Scientist: The target is a sigma factor-like helix-turn-helix DNA-binding protein from unclassified Adlercreutzia: MTGGGVSSFLSYLRRFSFFSGVIHMHIASNAEQMRIAKTDAARSYLNDVVRLHKRAEQAQTEYRLAVEHAGGVSGIDYARDKVMTSVSPDAIPNAIIKYDDLLDTAIQLTAIAEEAVDTALNLISGLSFEEASVLRMRYILGLTVKEIATGLYMSERTAARRINDGLANLYDAGLPAEYRINRERAA

The starting design is a 66-residue minibinder: SKKKKLAIEYLKARIEYGKAMEEAFLYRALNGGTNDEELKKLEKKEKKAKKKYKRARKKYQEYKKQ

Here is the predicted structure of the unmutated complex.
């Protein structure tokens, strides 16, 4: 992987691992190698967006569960200042600090994820309706290829191909700089 | 506190907007992009939630800048 030009070729071979018990060596052309590199770059970008999105959702869930764990009957569970200041003095300061930390974390991560997701959705929106739909289903909503295929009445092979075509086209639409392939190798 | 109240409203509005956005998208994607009455209802719900969210975000951000 860290070798010179041969490592690109070996990376390609490793990504097409095959379970059938018959392995055919296929030497990809330069154009095929570039397309694989483009799809890999776009996939890496969308996976990072998904990672940010999931972290934000986890923080939102942690805050919600913390509030529900401390909550009471509807209407009473938010009589906060009066009840909290008159209850156990040792428990209240620590609980208040933890709530503020969880809320601040949820807000911060939500803002970061929103920016990343909005950017990704704007790029995806420049693709065909079909490609934009499968990319958003796969990477923003986290549906499996099987679930996408079932929902759109197509084979898993067709869904996977459409996802890969969409990824290559997403790269050409203009990924953020840190995800772009070295310019000297662009076809 | 006021900062906390605004932050809670911002977060709640974001979650509501996210759900409405997902619902409208899935309906459209699964129904071939057809612009029928159900999609119109979902898009209206999404637009209303987005407006509420942007308002809550602006209030929180303006208070935080003080």
């Amino acid at each position: 992987m860290t070798g010179g030009g041969v490592s690109s070729f070996l990376s390609y071979l490793r990504r097409f691992s095959f379970f059938s018990g018959v392995i055919h060596m296929h030497i990809a052309s330069n154009a095929e190698q570039m397309r694989i590199a483009k799809t890999d770059a776009a996939r890496s970008y969308l996976n990072d967006v998904v990672r940010l999105h999931k972290r934000a959702e986890q923080a939102q869930t942690e805050y919600r569960l913390a509030v529900e764990h401390a909550g009471g009957v509807s209407g009473i569970d938010y009589a906060r200042d009066k009840v909290m200041t008159s209850v156990s003095p040792d428990a209240i300061p620590n609980a208040i600090i933890k709530y503020d930390d969880l809320l601040d974390t949820a807000i911060q991560l939500t803002a970061i994820a929103e920016e990343a997701v909005d950017t990704a959705l704007n790029l995806i929106s420049g693709l065909s309706f079909e490609e934009a739909s499968v990319l958003r289903m796969r990477y923003i909503l986290g549906l499996t290829v099987k679930e996408i295929a079932t929902g759109l009445y197509m084979s898993e092979r067709t869904a996977a191909r459409r996802i890969n075509d969409g990824l290559a086209n997403l790269y050409d639409a203009g990924l953020p700089a840190e995800y772009r392939i070295n310019r000297e190798r662009a076809a | 506190s006021k900062k906390k109240k605004l932050a809670i409203e911002y977060l709640k509005a974001r979650i509501e907007y996210g759900k409405a956005m997902e619902e409208a998208f899935l309906y459209r994607a699964l129904n071939g992009g057809t612009n029928d009455e159900e999609l119109k209802k979902l898009e209206k719900k999404e637009k209303k939630a987005k407006k509420k969210y942007k308002r809550a975000r602006k209030k929180y951000q303006e208070y935080k800048k003080q």

How does it sit?

Colleague: Its first helix lies along the target's helices. Binder A7 and L11 pack around target I107, while binder F25 rests on target S133, R136, M137 and L141. From the second helix, binder Y53 and R57 reach target E114. Structures and outcomes here are all computed, with nothing measured in a lab.

Scientist: Would you expect the binder replacement I15->K to destabilise the complex?

Colleague: No, it is likely stabilised, and this becomes the baseline. I15 packs on target Q60, whereas lysine has no steady partner. The benefit may be indirect: binder Y10 gains a hydrogen bond and R14 a salt bridge, both to target E114.

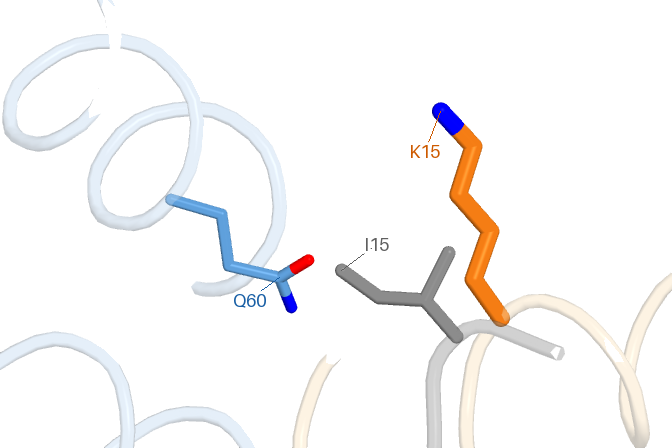
I15->K beside target Q60, with the old side chain gray, the new orange and target residues blue. Throughout, dashed lines are the polar contacts of just the one model drawn; the text follows the consensus of the predictions, so the two can differ.

Scientist: Good or bad for binding: Y10->I with F25->Q?

Colleague: Bad, by prediction. Isoleucine keeps target I107 but cannot hydrogen-bond to E114. Polar glutamine only grazes target R136, giving up the ring's broad packing. Either loss could matter.

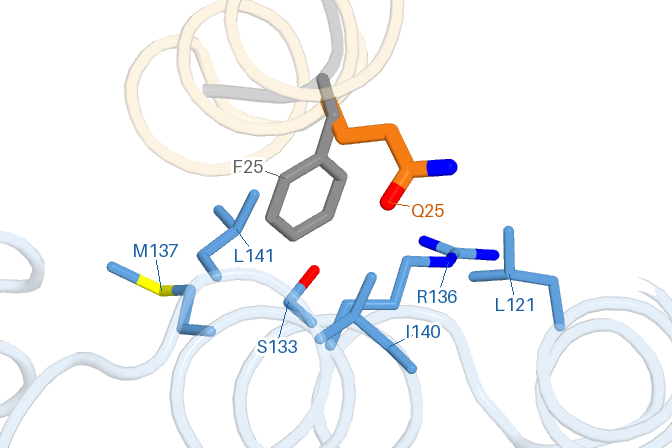
F25->Q near target R136, M137 and L141.

Scientist: Estimate the effect on binding of K4->E, A7->Y, L11->M and F25->M together.

Colleague: They likely impair it greatly. The pose shifts: Y7 adds target Y63, but E4 leaves L103, M11 loses I107 and T110, and M25 trades S133 and M137 for I140. The blame cannot be divided.

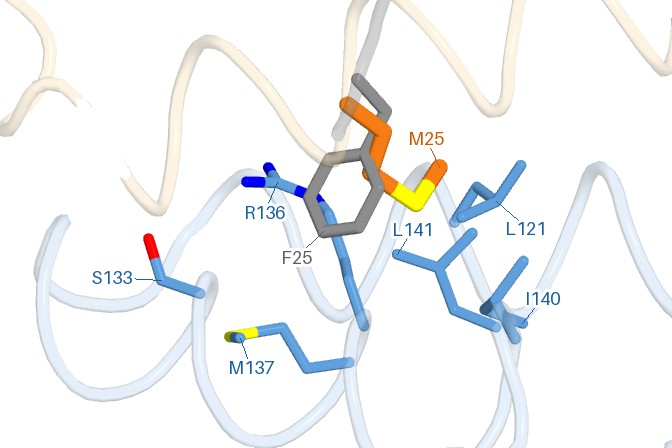
F25->M near target R136, I140 and L141.

Scientist: Can I order A7->E, M21->F, F25->I and L26->I without worrying about losing binding?

Colleague: No, binding likely drops sharply, and no reliable pose emerges. Putting a charge where A7 meets the target's greasy L103 and I107 may contribute, as may losing the F25 ring.

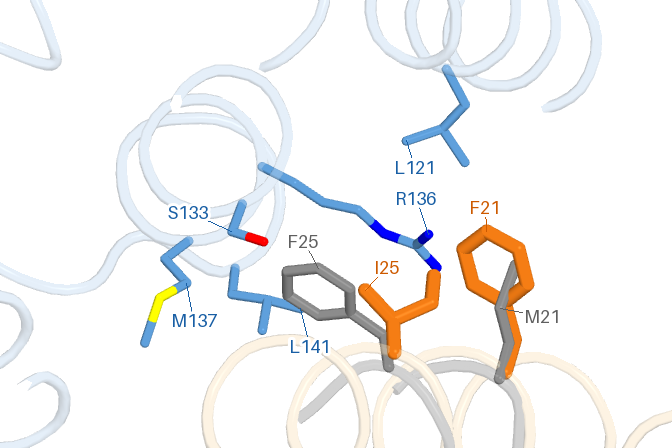
F25->I and M21->F, overlaid on the earlier pose, near target L121, R136 and L141.

Scientist: Label I8->K as gain, loss or neutral.

Colleague: Neutral, as modelled, so the baseline stays. Both side chains merely brush target Y63, suggesting a tolerant edge position.

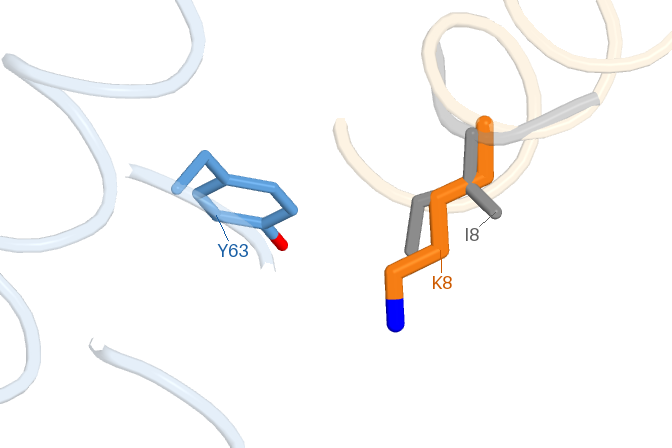
I8->K beside target Y63.

Scientist: Do Y10->A, E22->Q, F25->Y and A29->M tend to improve or spoil binding?

Colleague: They are predicted to spoil it badly, leaving the binder's placement uncertain. Alanine cannot make Y10's bond to target E114, and methionine might crowd target F129 and M137, but neither is tested alone.

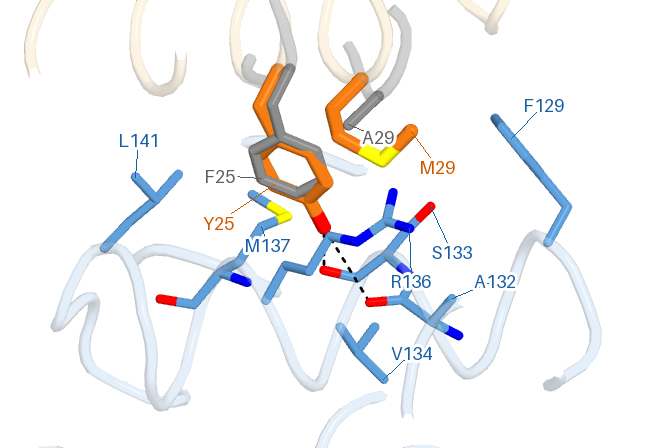
F25->Y and A29->M near target F129, S133 and M137.

Scientist: Would you expect F25->Y with R28->K to destabilise the complex?

Colleague: Yes, it is likely destabilised. K28 keeps arginine's contact with target F129. Tyrosine hydrogen-bonds to target S133 and the nearby backbone but loses M137 and L141, so polar bonds may be poor compensation for hydrophobic packing here.

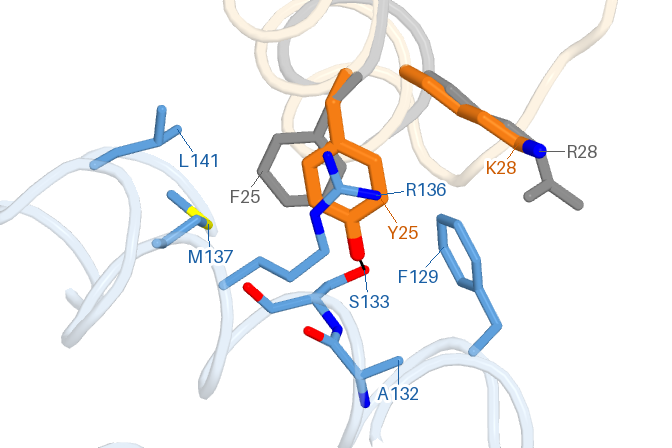
F25->Y and R28->K near target F129, S133 and R136.

Scientist: Good or bad: K4->F with E22->M?

Colleague: Very bad, the prediction says, with no dependable pose. In the baseline, K4 packs on target L103 and E22 on L141. Greasier side chains look suitable, so the contacts don't explain this.

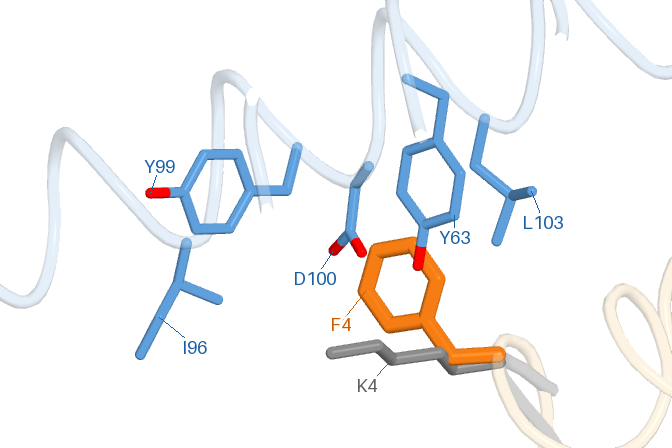
K4->F, overlaid on the earlier pose, near target Y63, D100 and L103.

Scientist: Estimate what I8->R, M21->Y, F25->L and L30->F do to binding.

Colleague: They likely impair it. R8 still only skims target Y63, and Y21 and F30 add packing. However, L25 loses target S133 and M137, and binder K15 nears the like-charged target R64, perhaps outweighing those gains.

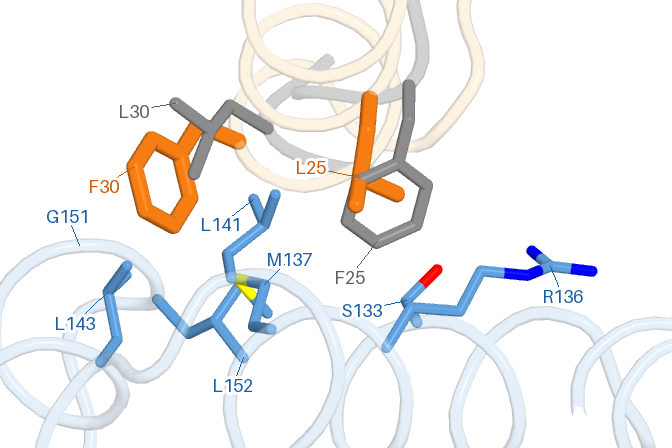
F25->L and L30->F near target M137, L141 and L152.

Scientist: Can I safely order Y10->T, L11->K, F25->Y and Y53->D?

Colleague: No, expect much weaker binding, with no trustworthy pose. Plausibly, lysine suits the hydrophobic site at target I107 poorly, aspartate repels target E114, and both tyrosine bonds to that glutamate are missed.

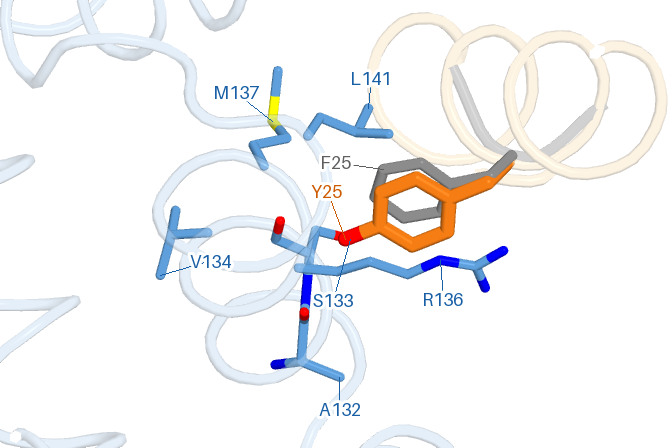
F25->Y, overlaid on the earlier pose, near target S133, M137 and L141.

Scientist: Gain, loss or neutral for Y53->H?

Colleague: Predicted neutral, and not carried forward. Histidine gives up tyrosine's packing on target E114 but keeps a hydrogen bond to it.

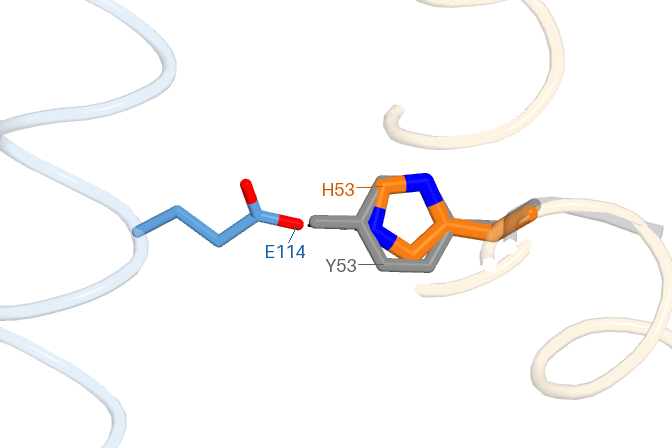
Y53->H beside target E114.

Scientist: Do L11->F, R14->F, G18->N and R57->K improve or spoil binding?

Colleague: They tend to improve it in the prediction, and all join the baseline. F11 keeps target Q60 and I107, loses T110, and adds Y63, L103 and A106. F14 exchanges the salt bridge with target E114 for packing on H53, Q60 and T110. N18 reaches target H53, where glycine has no steady contact, and K57 preserves its own bridge to E114. Broader packing probably helps, though the credit belongs to the set.

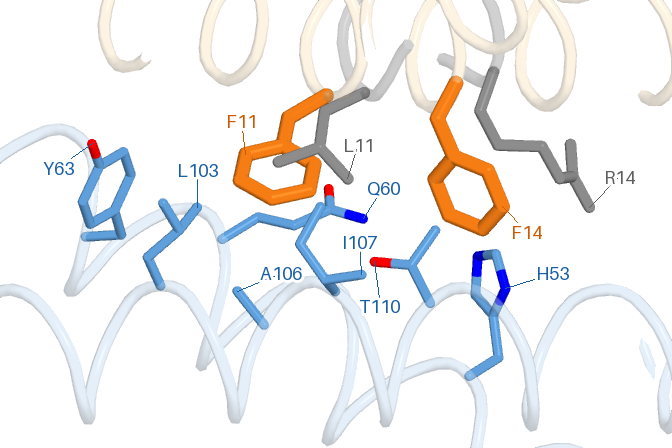
L11->F and R14->F near target H53, Q60, L103 and I107.

Scientist: Would F11->M, F14->R, M21->K and the binder's Y63->F destabilise the complex?

Colleague: Yes, that is likely. M11 retains only target Q60 and I107, K21 loosens from target L121, and binder position 63 has no steady contact either way. R14 forms salt bridges with target E57 and E114, apparently too little to offset the lost packing.

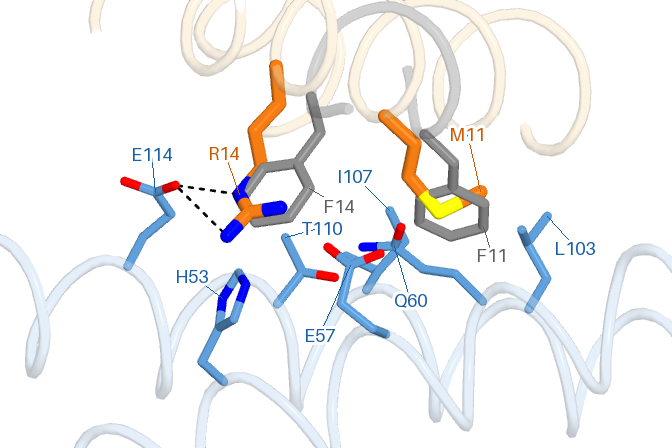
F11->M and F14->R near target E57, Q60, I107 and E114.

Scientist: Good or bad: F11->Y alone?

Colleague: Very bad for predicted binding. With just an added hydroxyl, the ring loses target Y63, L103 and A106, and binder F14 and N18 lose contacts too. The site seems unable to accommodate that polar tip.

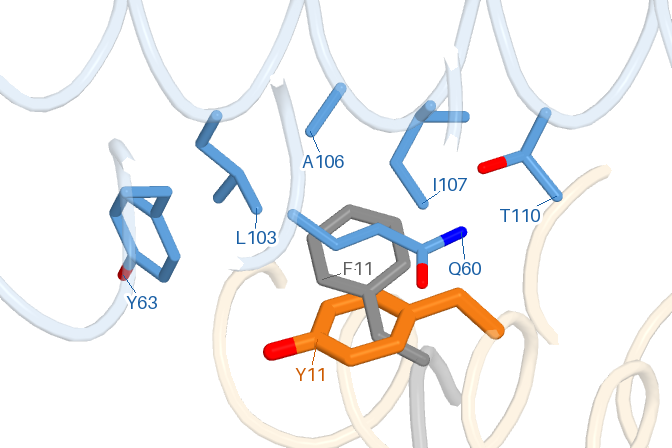
F11->Y near target Q60, Y63, L103 and I107.

Scientist: Estimate the effect of F11->D.

Colleague: It likely impairs binding, though less than tyrosine. The binder takes a different pose, with aspartate hydrogen-bonding to target Y63 and touching I96. A small charged group presumably cannot replace the ring's packing.

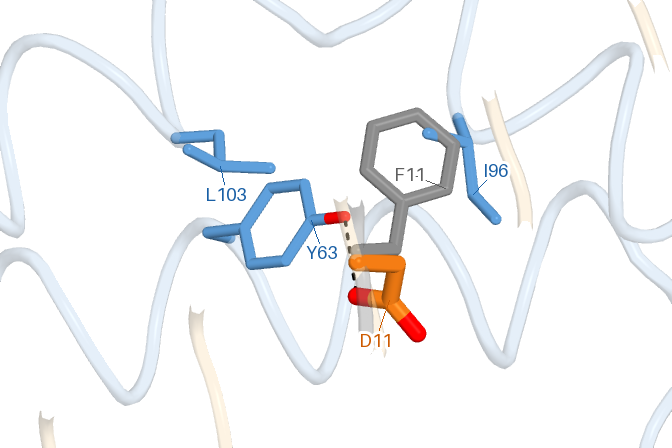
F11->D near target Y63 and I96, with the old binder overlaid on the new pose.

Scientist: Can I order E22->N with Y53->I without losing binding?

Colleague: Yes, predicted binding improves, making this the baseline. N22 still packs on target L141, and I53 on target E114, now without a hydrogen bond. Binder K3 gains a salt bridge to target D104, A7 regains I107 and F11 adds T110, while other contacts fade. Better seating is possible, but the cause is unclear.

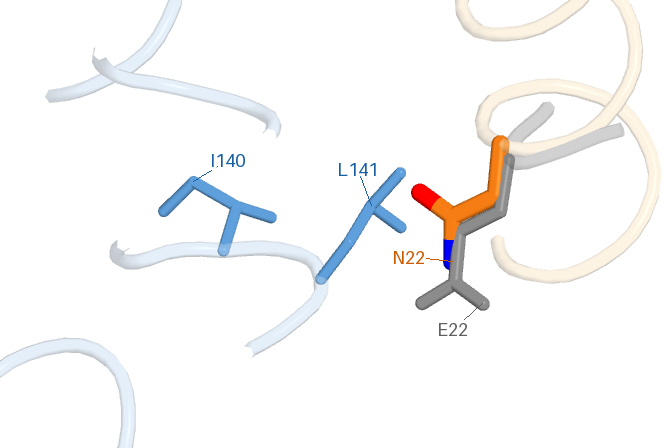
E22->N beside target I140 and L141.

Scientist: Gain, loss or neutral for R28->D?

Colleague: Neutral in the model, so R28 stays. Both residues pack on target F129, suggesting that charge matters little there.

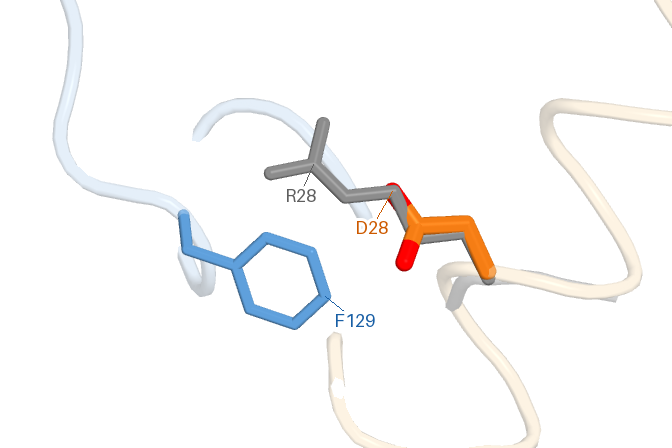
R28->D beside target F129.

Scientist: Which design comes out best?

Colleague: The one carrying I15->K, L11->F, R14->F, G18->N, R57->K, E22->N and Y53->I. It has a confidently modelled interface and far better predicted binding than the start: SKKKKLAIEYFKAFKEYNKAMNEAFLYRALNGGTNDEELKKLEKKEKKAKKKIKRAKKKYQEYKKQ

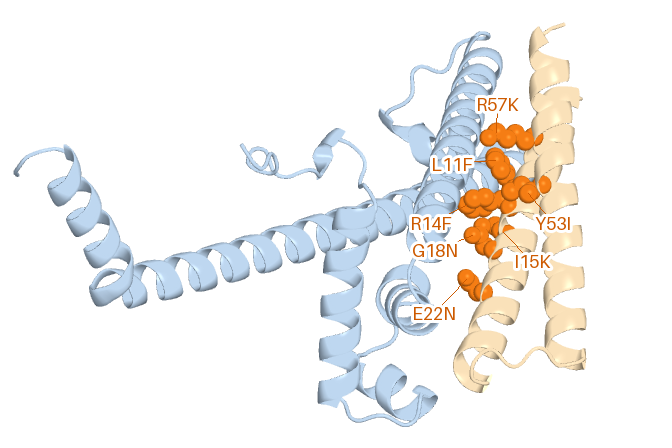
The final complex, with the target pale blue, the binder pale orange and changed side chains as orange spheres.

Scientist: So what does this target want?

Colleague: The predictions favor nonpolar rings at separate sites along the binder's first helix. F11, against target L103, A106 and I107, has the clearest support. F14 covers target H53 and T110, and F25 covers M137 and L141. Every round replacing F25 fares worse, though it never changes alone.

Around these, the best design keeps a small A7, uses Y10 and K57 for polar bonds to target E114, and pairs K3 with target D100 and D104. Binder positions 8, 28 and 53 tolerate some variety. Avoid a hydroxyl or negative charge at position 11, and be wary of trading hydrophobic packing for polar bonds at 14 or 25.